# A minibinder against a ubiquitin Mut7-C domain-containing protein

A tryptophan on a β-strand, flanked by other hydrophobic side chains, marked the binding site on the target, a ubiquitin Mut7-C domain-containing protein from Pseudomonadota.

Target sequence: MKITFKLFAGLSEFLPAGAVRNAITLEVPESCSLNDLIDQHRIPRDQVHLVLINGTSRQESERDDPILNGGDAVAMWPPVAGG

Starting sequence of the 68-residue minibinder: EEMRAIREVKRIQKKYGDEPRRQGREMKRAYLKNKNKPKISDELKNRMKAFVDGFEQWMEEEDAKANQ

Structure prediction before any mutation:
């Protein structure tokens, strides 16, 4: 399935070659989770704070679940304040 | 002041976690309030600015989809 993966603020440094305007289209298995996306791009999990799927926020407890569908847009932001 | 700004940021993210457009607007307000305060670290100011810039780009892209 194809998804759009967007990384904003300091996370944009983890985007692979071919990304345009903070976004890249990925082909992923139907079982791909949010944490799979994070790990595949070598992003430390604690650097991901806000995750949106199609504009709807998803909790950290959902990050291992198979909640992605073909055509989804996933956007991620880091924490603004540590601690 | 730094800890007060940190608490404000955390409150905005918690309160508007399900309202990303409002979270972005409230974070922009907090950034503008704090950007010129010398006792607040440049690191916090820069993270707030980067977060706001990302939200504004995201909102522009979502609005463009709605108008196409």
């Amino acid at each position: 399935m194809k998804i759009t993966f967007k990384l904003f603020a300091g996370l944009s440094e983890f985007l692979p070659a071919g990304a345009v305007r903070n976004a890249i289209t990925l082909e992923v298995p139907e079982s791909c989770s949010l944490n799979d996306l994070i790990d595949q791009h070598r992003i430390p999990r604690d650097q991901v704070h806000l995750v949106l799927i199609n504009g709807t926020s998803r909790q950290e407890s959902e990050r291992d679940d198979p909640i992605l569908n073909g055509g989804d847009a996933v956007a991620m932001w880091p924490p603004v304040a540590g601690g | 002041e730094e800890m007060r700004a940190i608490r404000e940021v955390k409150r905005i993210q918690k309160k508007y976690g399900d309202e990303p457009r409002r979270q972005g607007r409230e974070m922009k307000r907090a950034y503008l309030k704090n950007k010129n305060k010398p006792k607040i670290s440049d690191e916090l100011k820069n993270r707030m600015k980067a977060f706001v810039d990302g939200f504004e780009q995201w909102m522009e892209e979502e609005d463009a989809k709605a108008n196409q």

In the starting model, binder helix 3 lay across target Phe8, Trp77 and Val80. Helix 1 met the target's C-terminal loop, and the start of helix 2 rested on target Leu52. Each candidate was made from the current lead, the best design up to that point, and compared with it. All structures and outcomes were computed, and none was measured in the laboratory.

## The helices facing target Trp77 and Val80

The first candidate combined R47M and G54V in helix 3 and was predicted to be severely damaging. Binder Arg47 had rested against target Val80, while Gly54 had only grazed target Phe8 and Trp77. The candidate could not be placed reliably on the target, so its contacts were unknown. Valine may have crowded the aromatic rings, but the effects of the two mutations could not be separated.

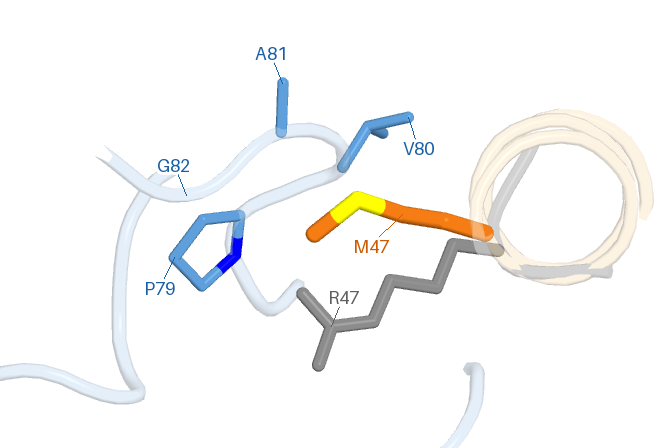
R47M is overlaid on the earlier design's pose near target Pro79, Val80, Ala81 and Gly82, with the old side chain gray, the new one orange and target residues blue. Here and below, any dashes link polar atoms that lie close in one sampled model; the text counts only contacts that most of the models share.

Q23M with M27Y, both in helix 2, left predicted binding essentially unchanged. Met23 settled against target Leu50, which glutamine had only brushed, whereas Tyr27 lost methionine's faint contact with target Val80. Binder Gln13 also gained a hydrogen bond to target His49. These changes brought no net benefit, and the starting design remained the current lead.

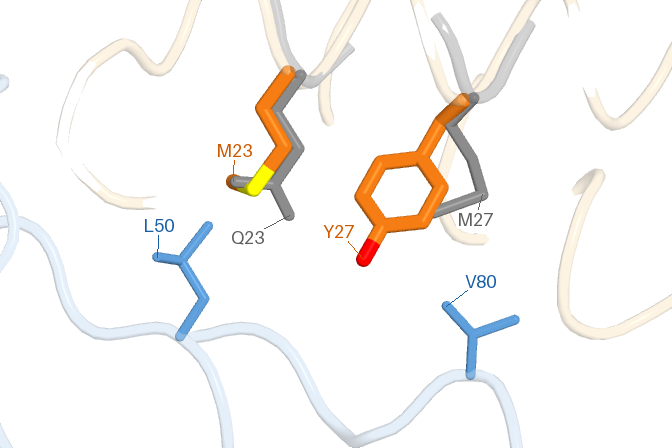
Q23M and M27Y are shown with target Leu50 and Val80.

K10A in helix 1 and W58E in helix 3 were together predicted to be tolerated. Ala10 lost lysine's hydrogen bond to the target Gly83 backbone and most of its contact with Ala81. Glu58 retained target Phe8 and Trp77 but exchanged Leu52 and Gly55 for Ala75 and a salt bridge with Lys6. That charge pair, and a new hydrogen bond from binder Arg47 to the target Val80 backbone, may have offset the losses. Neither mutation was kept.

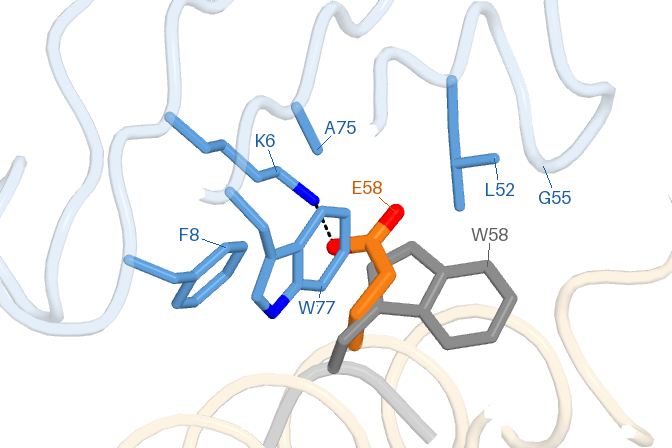
W58E is shown among target Lys6, Phe8, Leu52, Gly55, Ala75 and Trp77.

## The binder loop beside target Ser57

D18G, between helices 1 and 2, was predicted to be harmless. Aspartate had donated no packing but had formed a hydrogen bond with target Ser57, which glycine scarcely reached. The bond therefore appeared dispensable, although the current lead stayed as it was.

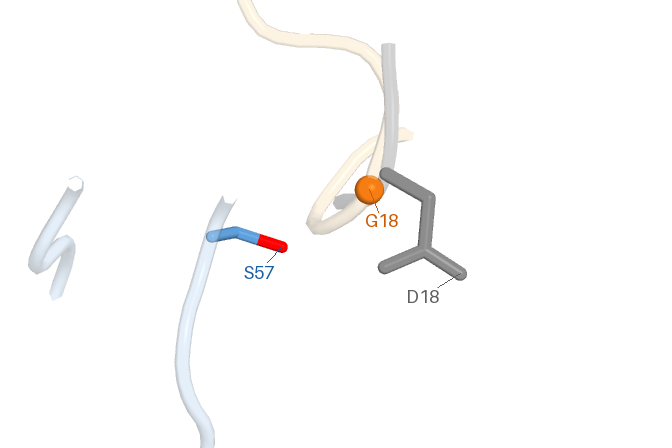
D18G is shown beside target Ser57.

With the neighbouring mutation G17A, the modelled interaction was about as strong as before. The hydrogen bond to target Ser57 came from the binder backbone and survived the added methyl group. Gly17 was retained.

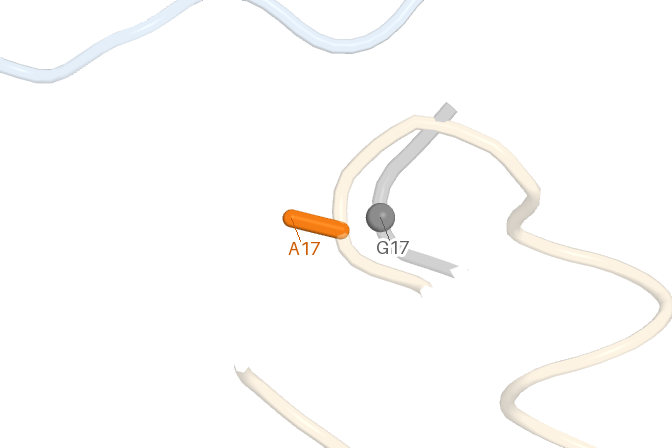
G17A is shown with no target residue near enough to be drawn.

## Helix 3 and the target's aromatic patch

Q57I made no appreciable difference to predicted binding and was not adopted. Isoleucine preserved the contact with target Phe8 but could not reproduce glutamine's hydrogen bond to the Arg21 backbone. A new salt bridge between binder Glu60 and target Arg21 may have compensated.

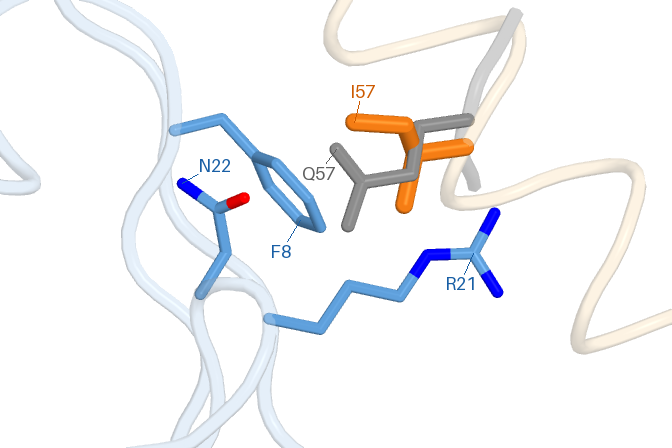
Q57I is shown with target Phe8, Arg21 and Asn22.

F55L was predicted to strengthen binding, and this candidate became the current lead. Phenylalanine had lain against target Leu50 and Trp77, whereas leucine engaged only Trp77. The loss of a contact did not explain the gain, though a smaller aliphatic side chain may have fitted more easily beside the indole ring.

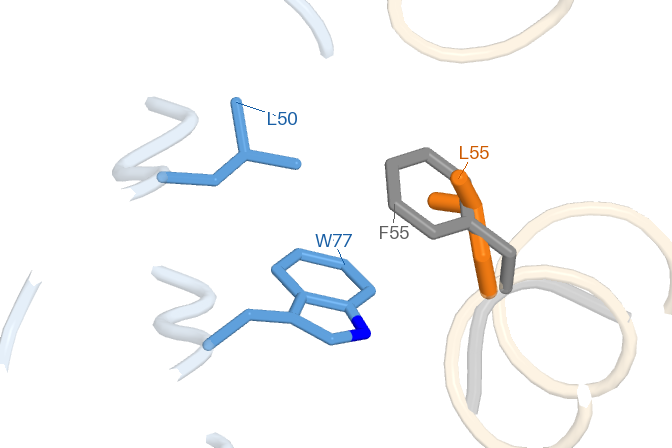
F55L is shown next to target Leu50 and Trp77.

## The target's C-terminal loop and the rim of the site

Q13Y in helix 1, paired with Q57E in helix 3, reduced predicted binding. Tyr13 kept glutamine's contact with target His49 and its hydrogen bond to the Val80 backbone, and added packing against Val80. Glu57 stayed on target Phe8 but traded hydrogen bonds with the Arg21 backbone and Asn22 for a salt bridge to Lys6. Elsewhere, binder Ile6 reached target Ala81 and binder Met27 left target Val80. Either mutation could have been responsible, and both were discarded.

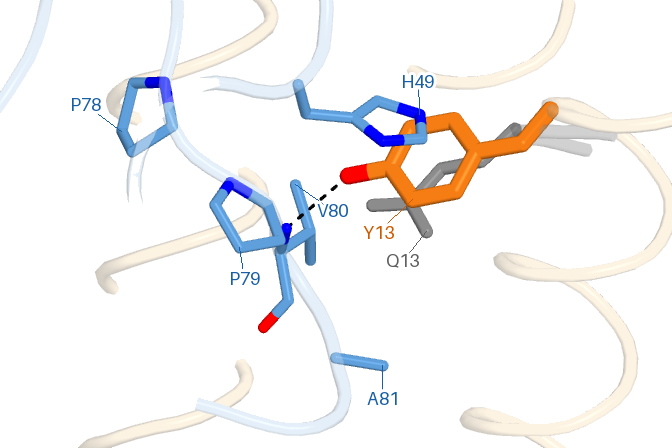
Q13Y is shown with target His49 and Pro78 through Ala81.

R47M on its own was predicted to be harmful. Methionine still touched target Val80, but binder Gln13 lost its hydrogen bond to that residue's backbone and binder Met27 lost its packing there. Binder Ile6 replaced Val9 against target Ala81. Arginine, which was retained, thus seemed to help seat the target loop against other binder residues.

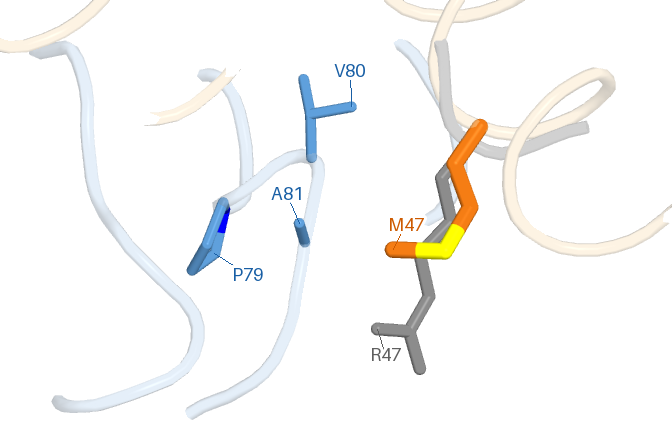
R47M is shown beside target Pro79, Val80 and Ala81.

When G17S in the loop was combined with A50W in helix 3, the modelled interaction got weaker. Ser17 maintained the backbone hydrogen bond to target Ser57, and Trp50 extended alanine's contact with target Ala9 to Gly10. Binder Val9, however, parted from target Ala81. The bulky indole may have shifted the binder, but neither mutation was tested alone, and neither was kept.

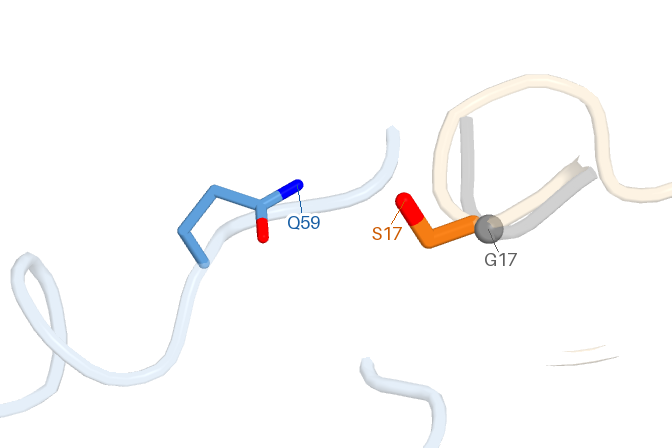
G17S is shown near target Gln59.

## The hydrophobic face of helix 3

L55I was predicted to be advantageous and was carried into the current lead. Like leucine, isoleucine leaned on target Trp77, and binder Gln23 gained a hydrogen bond to target His49. Because the two side chains are isomers, shape was the likely cause: branching nearer the backbone may have adjusted how the helices sat on the target.

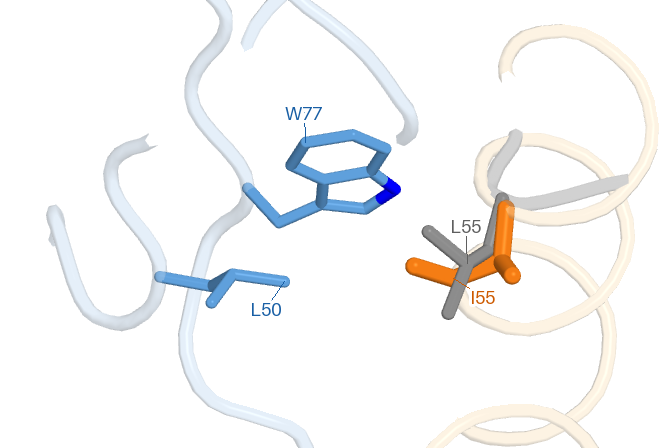
L55I is shown with target Leu50 and Trp77.

R47V sharply reduced predicted binding and was rejected. Valine remained against target Val80, yet helix 1 loosened. Binder Val9 left target Ala81, and binder Lys10 and Gln13 lost hydrogen bonds to the backbones of target Gly82 and Ala81, respectively. As with methionine, hydrophobic contact alone seemed unable to replace the reach or charge of arginine.

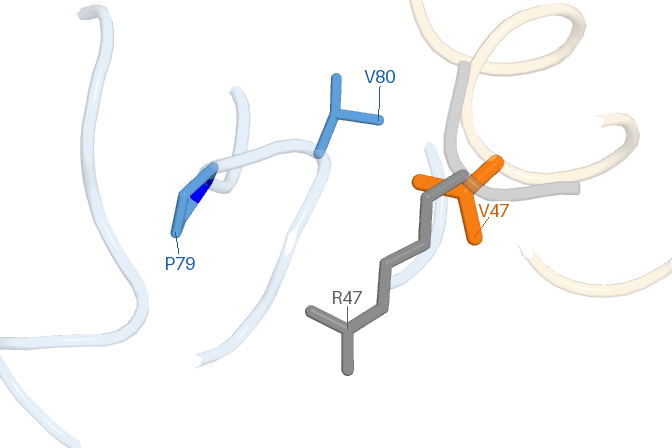
R47V is shown next to target Pro79 and Val80.

A candidate carrying A50L and W58Y was predicted to weaken binding. Leu50 touched target Ala9, as alanine had. Tyr58 preserved tryptophan's contacts with target Phe8, Leu52 and Trp77, added Lys6, Gly55 and Ala75, and formed a hydrogen bond to the Gly55 backbone. These broader contacts did not account for the decline, and the pair was set aside.

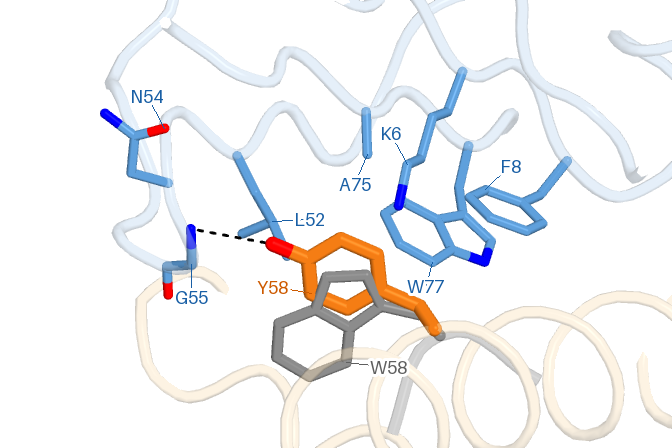
W58Y is shown among target Lys6, Phe8, Leu52, Gly55, Ala75 and Trp77.

With W58M, the modelled interaction became much weaker. Methionine reached target Ala75 and Trp77 but gave up Phe8 and Leu52. Although binder Phe51 gained target Leu50, the hydrogen bonds from binder Gln23 to target His49 and from binder Gln57 to target Asn22 disappeared. Methionine apparently offered neither the broad surface of tryptophan nor the salt bridge made earlier by glutamate. Trp58 was retained.

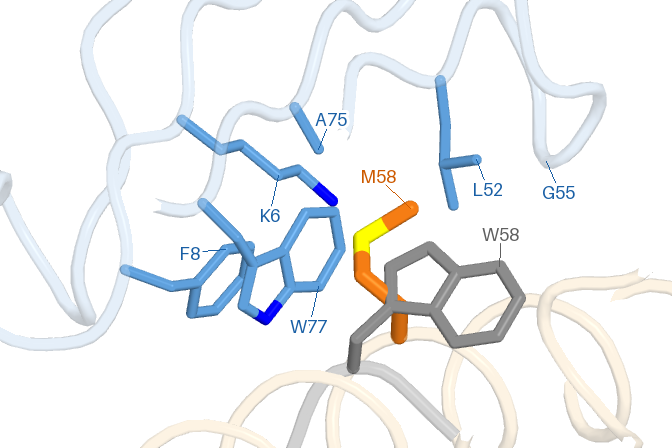
W58M is shown with target Phe8, Leu52, Ala75, Trp77 and their neighbours.

A5L in helix 1 together with F51W in helix 3 was predicted to be damaging. Position 5 made no lasting target contact with either side chain. Trp51 kept phenylalanine's contacts with target Trp77 and Val80, and added packing and a backbone hydrogen bond at Pro78. Binder Lys10 gained a bond to the target Gly83 backbone, but binder Val9, Lys10 and Gln13 all lost interactions with target Ala81. The larger ring may have displaced that loop, and the candidate was dropped.

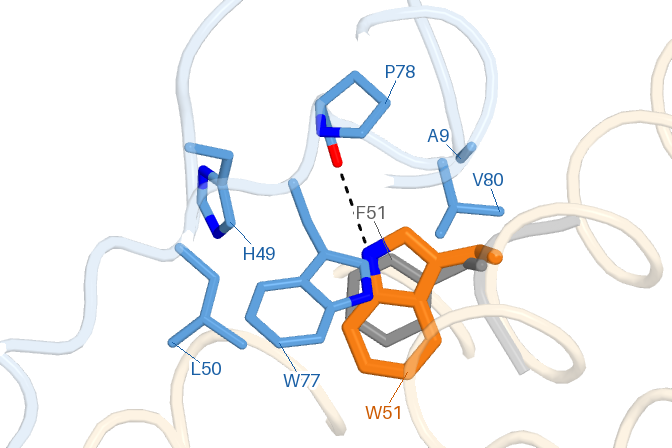
F51W is shown among target Ala9, His49, Leu50, Trp77, Pro78 and Val80.

M48I was predicted to weaken binding greatly. Both side chains met target Val80, but with isoleucine, binder Val9 lost target Ala81, and binder Gln13 lost both target His49 and its bond to the Val80 backbone. The flexible, unbranched methionine probably accommodated the loop better, and it stayed in the current lead.

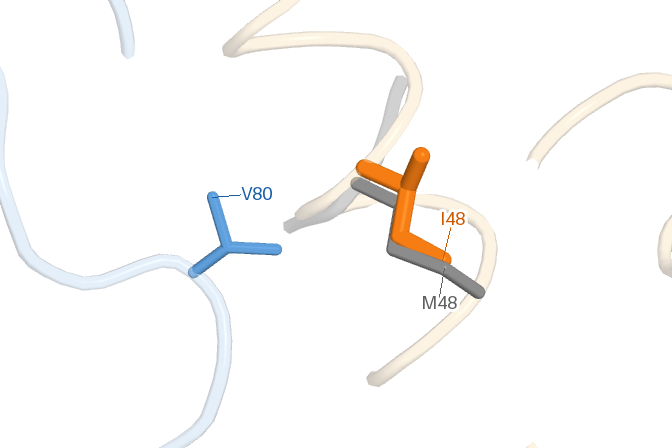
M48I is shown against target Val80.

## The surroundings of target Lys6 and Ser57

D18G in the loop, combined with K65L near the end of helix 3, improved predicted binding, and both mutations entered the current lead. Asp18 had lightly touched target Ser57 and Gln59, while glycine only skimmed Ser57. Lys65 had placed a positive charge near target Lys6, whereas leucine made no persistent target contact. Relief of repulsion was a plausible explanation, since D18G had been neutral in the starting design, but K65L was never tested alone.

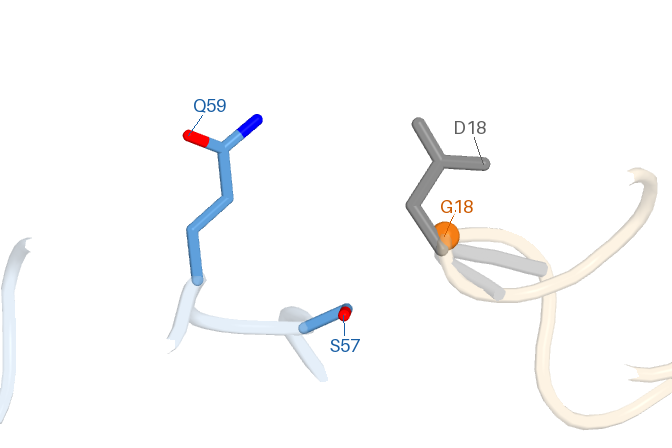
D18G is shown near target Ser57 and Gln59.

W58Y, now without a partner mutation, was predicted to be harmful and was not kept. Tyrosine again retained target Phe8, Leu52 and Trp77 while adding Lys6, Gly55, Ala75 and the Gly55 backbone hydrogen bond. The mutation was thus unfavorable by itself. The contacts did not reveal why, although the smaller ring may have covered the hydrophobic patch less well without gaining a salt bridge in return.

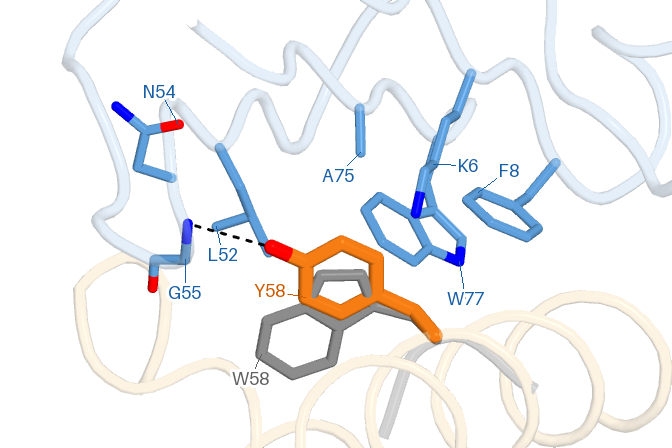
W58Y is shown with target Lys6, Phe8, Leu52, Asn54, Gly55, Ala75 and Trp77.

## The interface as a whole

The best design carried D18G, F55I (reached by way of leucine) and K65L, and its predicted binding was greatly improved over the start, with a confidently modelled interface.

Final sequence: EEMRAIREVKRIQKKYGGEPRRQGREMKRAYLKNKNKPKISDELKNRMKAFVDGIEQWMEEEDALANQ

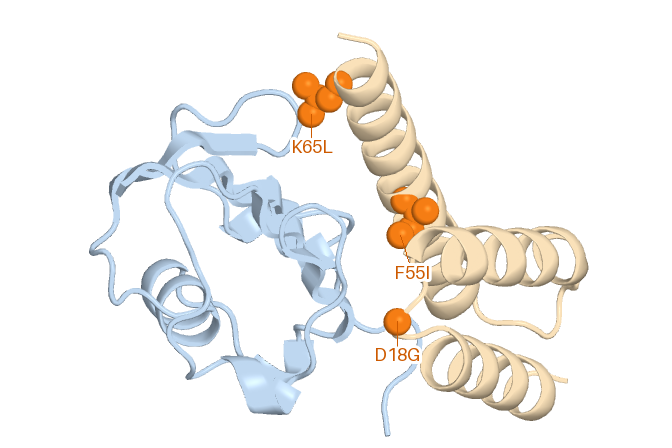
The final complex is shown with the target pale blue, the binder pale orange and the side chains that differ from the start as orange spheres.

The predictions favored a binder that covered target Phe8, Leu52 and Trp77 while holding the loop around Val80 and Ala81. On the aromatic side, they preferred isoleucine to leucine, and leucine to phenylalanine, at binder position 55. At position 58 they favored tryptophan over tyrosine and especially methionine, although glutamate facing target Lys6 was tolerated alongside K10A. Around target Val80, they favored the binder's long, charged Arg47 and unbranched Met48, with Phe51 beside them and Val9, Lys10 and Gln13 securing the loop from helix 1.

At the rim, the favored design paired binder Glu61 with target Lys6 and Arg21 and left binder position 65 uncharged. The predictions argued against β-branched residues at binder positions 47 and 48. Larger side chains at 50, 51 and 54 were also suspect, though tested only in paired mutations. Added local contacts were a poor guide to predicted binding, and candidates that loosened helix 1 from the target's C-terminal loop generally fared worse.